The binder covers a surface of an ABM domain-containing protein from Bacillales where strands, helices and loops form a hydrophobic hollow edged with charged side chains. A 78-residue helical minibinder reaches into this hollow with its last helix, while its second and fourth helices lie against the surrounding surface.

Target sequence: MFVQMRKMTIAEGNSDKVVERFSKPGIIEEQEGFVDLTVMVKKVRRGEEEVIIQIRWESEQYWKRWEKSDAHIAGHKANLGKPKPEYIISSESGLYEVAAVKGPAK

Starting binder: MSKELKELLALLEEKGLEYPAKVFKVIDEAGLLDIPAVRKFRKALKAAKTEDEIEEVENQMREYFYQTYGDEFLIGNQ

The predicted pose of the binder on its target:
């Protein structure tokens, strides 16, 4: 199992915009080998906010197939050359192989 | 298509690098092929000799585009 992760630092009061955008039904969940997409919002009182987008794939090969798919490349075409939304302060990535999963006890 | 792009695509296809080839076509269509960051990635991919070096350049390209143009790339065009 393979995971692509983005951790986004979001201007105060704007995490709902990120949650809405990444929780909508779309084309990524139709892709072969897609497992799920999780949107996590860090619990903070005030100031900058944090959202994690975690995308699980059955294997790295399925993630690579998605990346070169017409649907994904169309996203590059739609967004290249345009400024990122002002409420996204910064972000960072991780690519992970899932080494272990513990399920609930019997 | 410019001579520079044709030569780059031929190299990428010879190396079996389908994803970068598709991305550079879109970069060229957006008029961004010659910006400093993209020229750096073109040079780095040309010089890369191992699969690990290639993947590192691809990761750097991906991170640059997220930081510069936003995270919408993550989920494609919806």
């Amino acid at each position: 199992m393979f995971v692509q992760m983005r951790k986004m630092t979001i201007a105060e009061g704007n995490s709902d915009k990120v949650v809405e955008r990444f929780s909508k039904p779309g084309i990524i969940e139709e892709q072969e080998g897609f497992v799920d997409l999780t949107v996590m919002v860090k619990k903070v009182r005030r100031g900058e906010e944090e959202v994690i987008i975690q995308i699980r794939w059955e294997s790295e090969q399925y993630w690579k197939r998605w990346e070169k798919s017409d649907a994904h490349i169309a996203g590059h075409k739609a967004n290249l050359g345009k400024p990122k939304p002002e409420y996204i302060i910064s972000s960072e990535s991780g690519l992970y192989e899932v080494a272990a999963v513990k399920g609930p006890a019997k | 298509m410019s001579k520079e792009l044709k030569e780059l695509l031929a190299l990428l296809e010879e190396k079996g690098l389908e994803y970068p080839a598709k991305v550079f076509k879109v970069i060229d269509e957006a008029g961004l092929l010659d910006i400093p960051a993209v020229r750096k990635f073109r040079k780095a991919l040309k010089a890369a000799k191992t699969e690990d070096e290639i993947e590192e350049v691809e990761n750097q390209m991906r991170e640059y585009f997220y930081q510069t143009y936003g995270d919408e790339f993550l989920i494609g065009n919806q």

Every structure here is computed, and every effect reflects a prediction model's rating of the interface rather than a measurement. Each mutant is built on the template, the best design so far.

## Mutant 1: I75T

Swapping I75 for threonine in the binder's last helix is expected to reduce affinity. Both side chains rest against target F22 and I28, but threonine is smaller and carries a hydroxyl, which probably suits these greasy neighbours less well. Binder N77 also loses touch with target A74. The starting design remains the template.

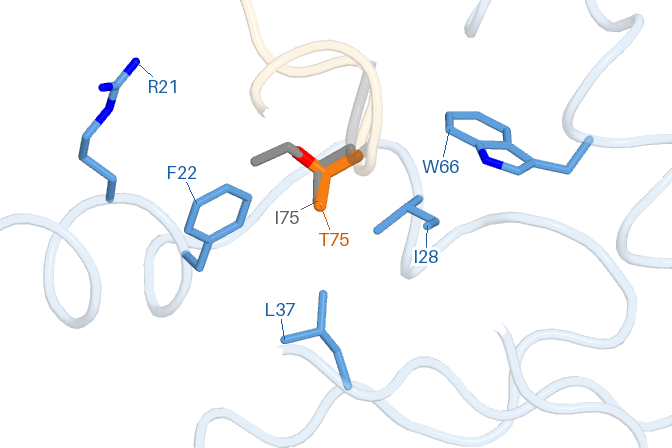
I75T, with the old side chain in gray, the new one in orange and target residues, including F22 and I28, in blue. Throughout, dashed lines are the polar contacts of just the one model drawn; a bond that most other predictions lack is treated as absent in the text.

## Mutant 2: R62Y and F73L

With R62Y and F73L, the binder is predicted to bind far more weakly. In the template, R62 on the fourth helix lies against target W63 and forms a salt bridge with target E67, while binder F73 covers target G75, H76, N79 and L80. The mutant cannot be placed reliably. Losing the charge pair is a plausible cause, though the two swaps cannot be separated.

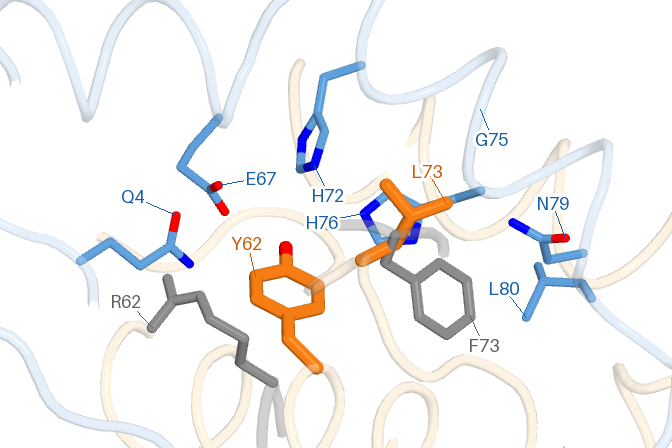
R62Y and F73L, with target E67, H76, N79 and L80.

## Mutant 3: E72W and Q78A

Together, E72W and Q78A are expected to reduce affinity. Binder E72 pairs with target R21. Tryptophan gives up that salt bridge, stays beside target N79 and adds a backbone hydrogen bond to target H76. At the binder's tip, alanine only grazes target G26, where glutamine rested. Two polar links to target K68 also disappear, so the cost may be spread across several sites.

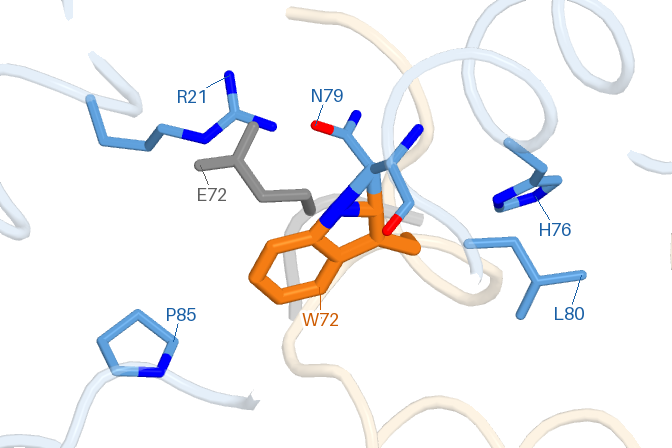
E72W near target R21, H76 and N79.

## Mutant 4: F73S

F73S leaves predicted affinity about the same. Serine keeps the backbone hydrogen bond to target H72 and trades the ring's contacts with target N79 and L80 for a hydrogen bond to target H76. Binder Y19 also bonds to that histidine. These polar gains may offset the missing ring, and the template stays as it is.

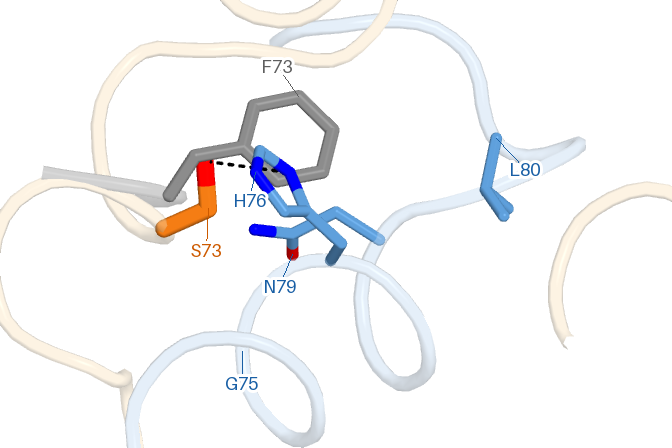
F73S beside target G75, H76, N79 and L80.

## Mutant 5: I27V

I27V, in the second helix, is expected to enhance affinity. Isoleucine only brushes target L80, whereas the shorter valine settles against it. Binder V26 shifts from target H76 to target I73, and binder F73 leaves target L80. Removing one carbon may let the helix sit more comfortably. This mutant becomes the template.

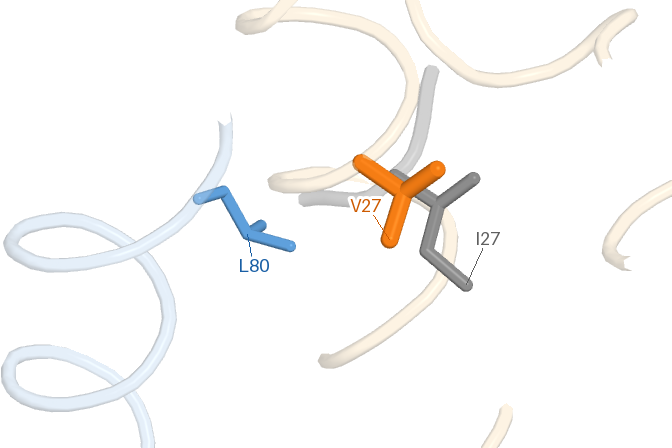
I27V next to target L80.

## Mutant 6: V27A and G76L

Combining V27A with G76L makes little difference to predicted affinity. Alanine hardly reaches target L80, while leucine, replacing a glycine in the binder's tail, finds target F22 and L37. A hydrophobic gain at one site may balance a loss at the other. Neither swap is kept.

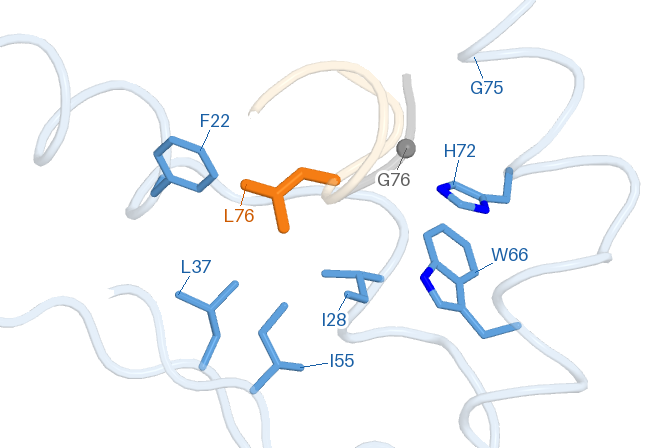
G76L among target F22, L37 and W66.

## Mutant 7: V26T and D71M

The mutant carrying V26T and D71M is predicted to bind much more weakly. Binder D71 makes a salt bridge with target R6 and a hydrogen bond to target S91. Methionine loses both, despite reaching more residues, including target V18, F22 and I88. On the binder's second helix, neither T26 nor V27 now holds target L80. The added packing apparently cannot repay these losses.

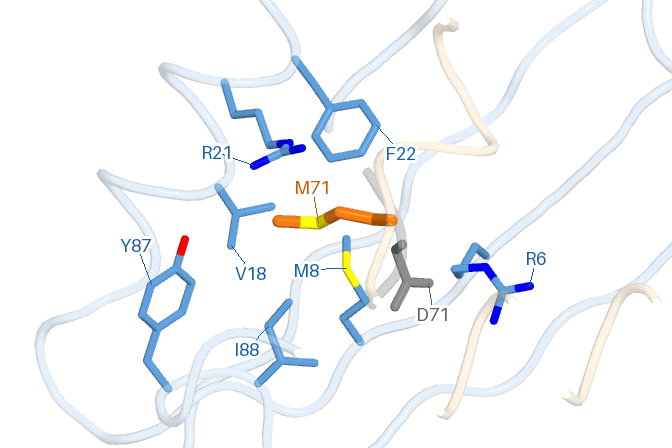
D71M with target R6, M8, F22 and I88.

## Mutant 8: K22R and N77Y

K22R plus N77Y is expected to reduce affinity sharply. Arginine reproduces the lysine's contacts with target K68, D70 and I73. In the tail, tyrosine abandons the asparagine's contact with target A74 and finds no firm replacement, while binder V26 and V27 both leave target L80. The bulky tyrosine is the likelier culprit, but it is not tested alone.

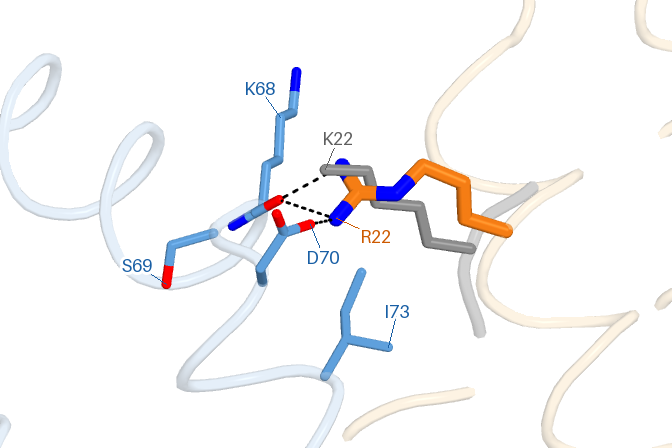
K22R beside target K68, D70 and I73.

## Mutant 9: E18D and N59K

With E18D and N59K, predicted binding is far weaker. The shorter aspartate keeps the salt bridge to target K68 but no longer lies along that residue. Binder N59 only skims target L95, and its lysine replacement has no stable partner. The whole binder shifts, and its E55 loses a salt bridge to target K64. Either the shorter reach or the added charge could be responsible.

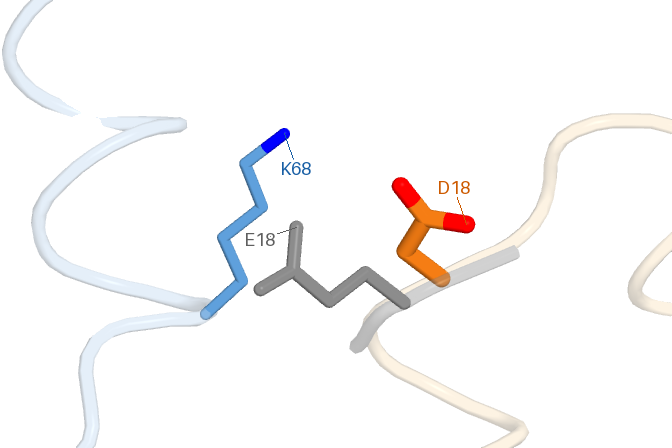
E18D next to target K68.

## Mutant 10: Y66R and G76S

Y66R and G76S together are expected to reduce affinity greatly. Binder Y66 hydrogen-bonds to target Q4 and leans on target R6, while binder G76 makes only glancing contacts. No dependable arrangement emerges for the mutant. An arginine beside target R6 would bring like charges together, although the serine may also contribute.

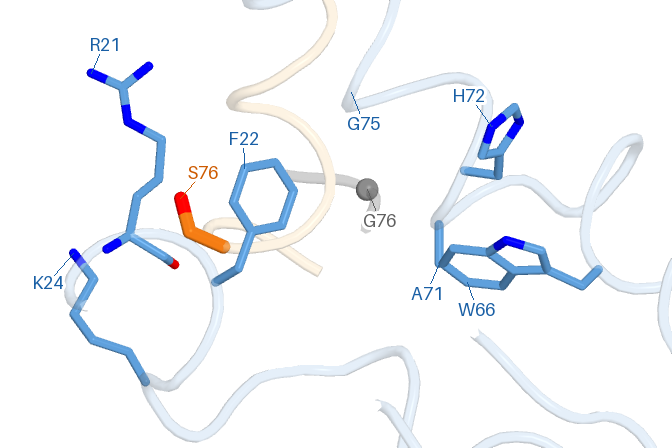
G76S, with the mutant laid onto the template's pose, near target W66, H72 and G75.

## Mutant 11: I75F and G76S

Pairing I75F with G76S gives a design predicted to bind far more weakly. Phenylalanine leaves the isoleucine's place against target F22 and I28 and merely brushes target H72 and H76, while serine scarcely meets target I28. The binder moves, breaking its Y66 bond to target Q4 and its D71 bridge to target R6. The ring may fit poorly, or the tail may miss its flexible glycine.

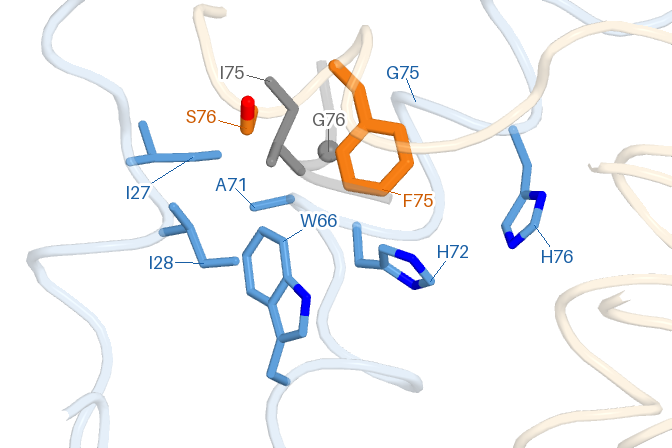
I75F and G76S, with the old binder laid onto the new pose, near target I28, H72 and H76.

## Mutant 12: Y19N and Q67L

Y19N with Q67L is expected to cause a large drop in affinity. In the template, Y19 spreads across target E67, K68 and I73, and binder Q67 hydrogen-bonds to the backbone of target S91. The mutant's placement is too uncertain to read, but asparagine lacks the broad ring and leucine's side chain cannot hydrogen-bond, so both could hurt.

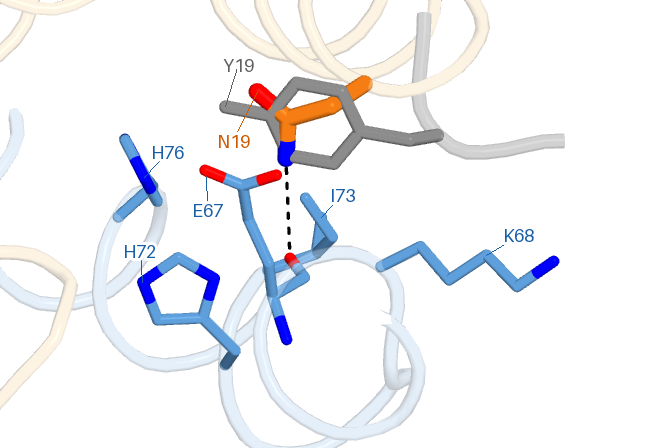
Y19N with target E67, K68 and I73.

## Mutant 13: Y19F and Q78H

Y19F and Q78H yield a binder predicted to bind much more weakly. Phenylalanine retains the tyrosine's packing, and histidine moves the tip's hydrogen bond from the backbone of target I27 to that of target R21. Binder E18, V27 and E72 each lose some packing, but these modest changes do not clearly explain so large an effect.

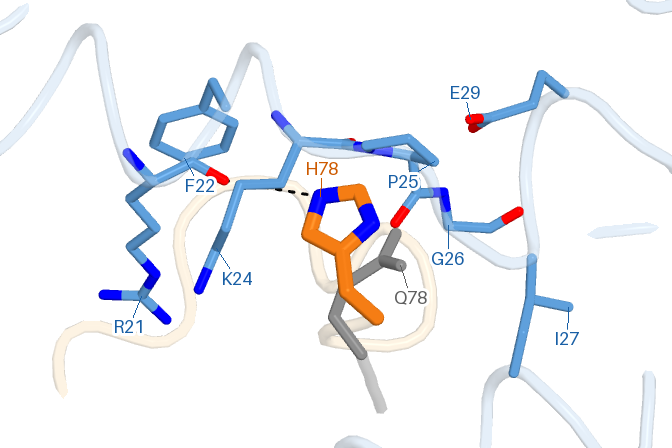
Q78H near target R21, G26 and I27.

## Mutant 14: E56D and F73M

The combination of E56D and F73M is predicted to bind more tightly. Methionine preserves the backbone bond to target H72 and the contact with target H76, and exchanges target G75 for N79 and L80. Binder position 56 has no lasting contact before or after. Binder V26 and V27 let go of target L80, and binder Y66 of target Q4, so the contacts leave the gain unexplained. Both swaps enter the template.

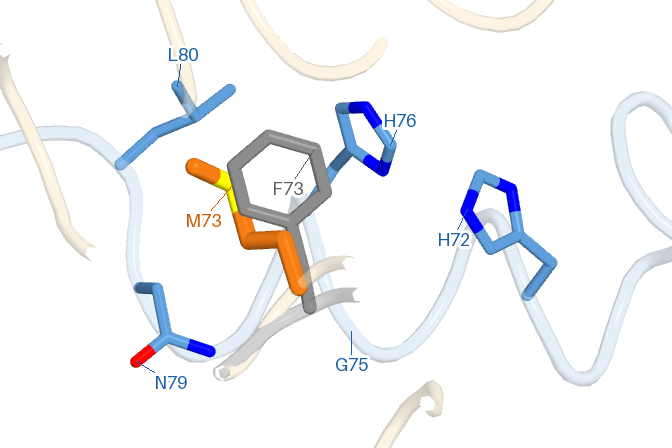
F73M beside target H72, H76, N79 and L80.

## Mutant 15: K25I and M73F

K25I, along with the reversal M73F, is expected to enhance affinity. The restored ring lies on target H76 and L80, while neither residue at binder position 25 steadily touches the target. Binder Y19 gains contact with target H72 and a hydrogen bond to target H76, and binder V27 returns to target L80.

This becomes the template. It differs from mutant 5 only by K25I and E56D, which suggests that this pair helps indirectly, perhaps by adjusting how the helices sit.

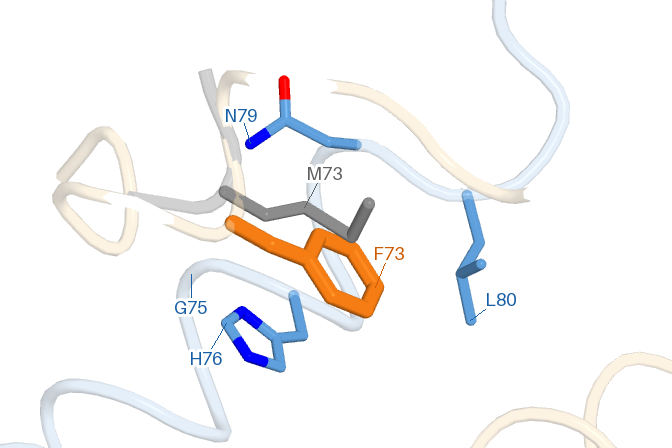
M73F with target G75, H76, N79 and L80.

## Mutant 16: E63R and G76Y

E63R plus G76Y is expected to reduce affinity steeply. Reversing the charge at binder position 63 removes a salt bridge to target R6. Tyrosine lodges against target I28, I55, W66 and H72, but the binder shifts, its F73 moving onto the target's strands and its I75 leaving target F22. Charge repulsion and crowding are both plausible causes, and neither swap is kept.

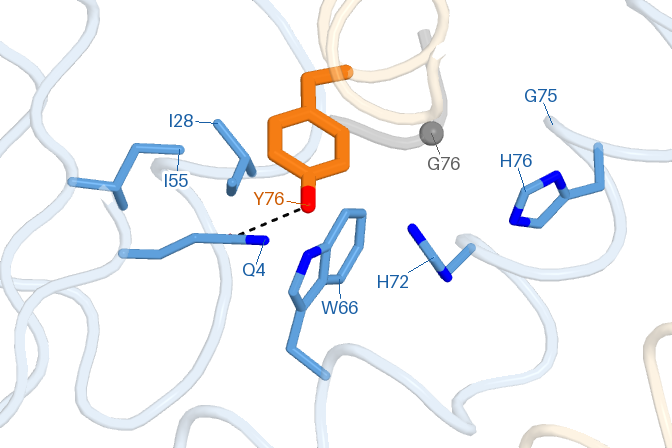
G76Y among target I28, I55, W66 and H72.

## What this target wants

The best design is mutant 15, which carries K25I, I27V and E56D and is predicted to bind far more tightly than the start.

Final binder: MSKELKELLALLEEKGLEYPAKVFIVVDEAGLLDIPAVRKFRKALKAAKTEDEIEDVENQMREYFYQTYGDEFLIGNQ

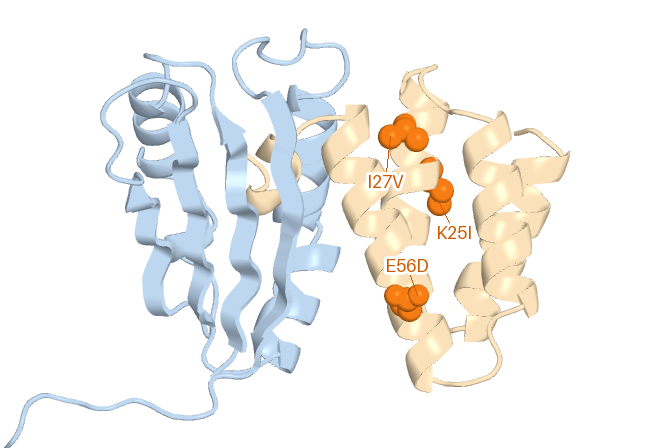
The final complex, with the target in pale blue, the binder in pale orange and the side chains changed by K25I, I27V and E56D as orange spheres.

The predictions favor aliphatic side chains in the hollow, with binder L74, never varied here, against target I53 and I55, and binder I75 against target F22. Around them, they favor complementary charges: binder E63 and D71 at target R6, binder E72 at target R21, binder E18 at target K68, and binder R62 at target E67. Tyrosines at binder positions 19 and 66 supply both packing and hydrogen bonds, and valine is preferred to isoleucine at position 27, beside target L80. Binder position 73 is more forgiving, keeping its backbone bond as phenylalanine, methionine or serine.

The predictions argue against removing those charge pairs, replacing either tyrosine, or making binder position 75 polar or aromatic, though most of this evidence comes from paired swaps. New hydrophobic contacts do not rescue predicted affinity in either mutant whose swap removes an acidic partner of target R6.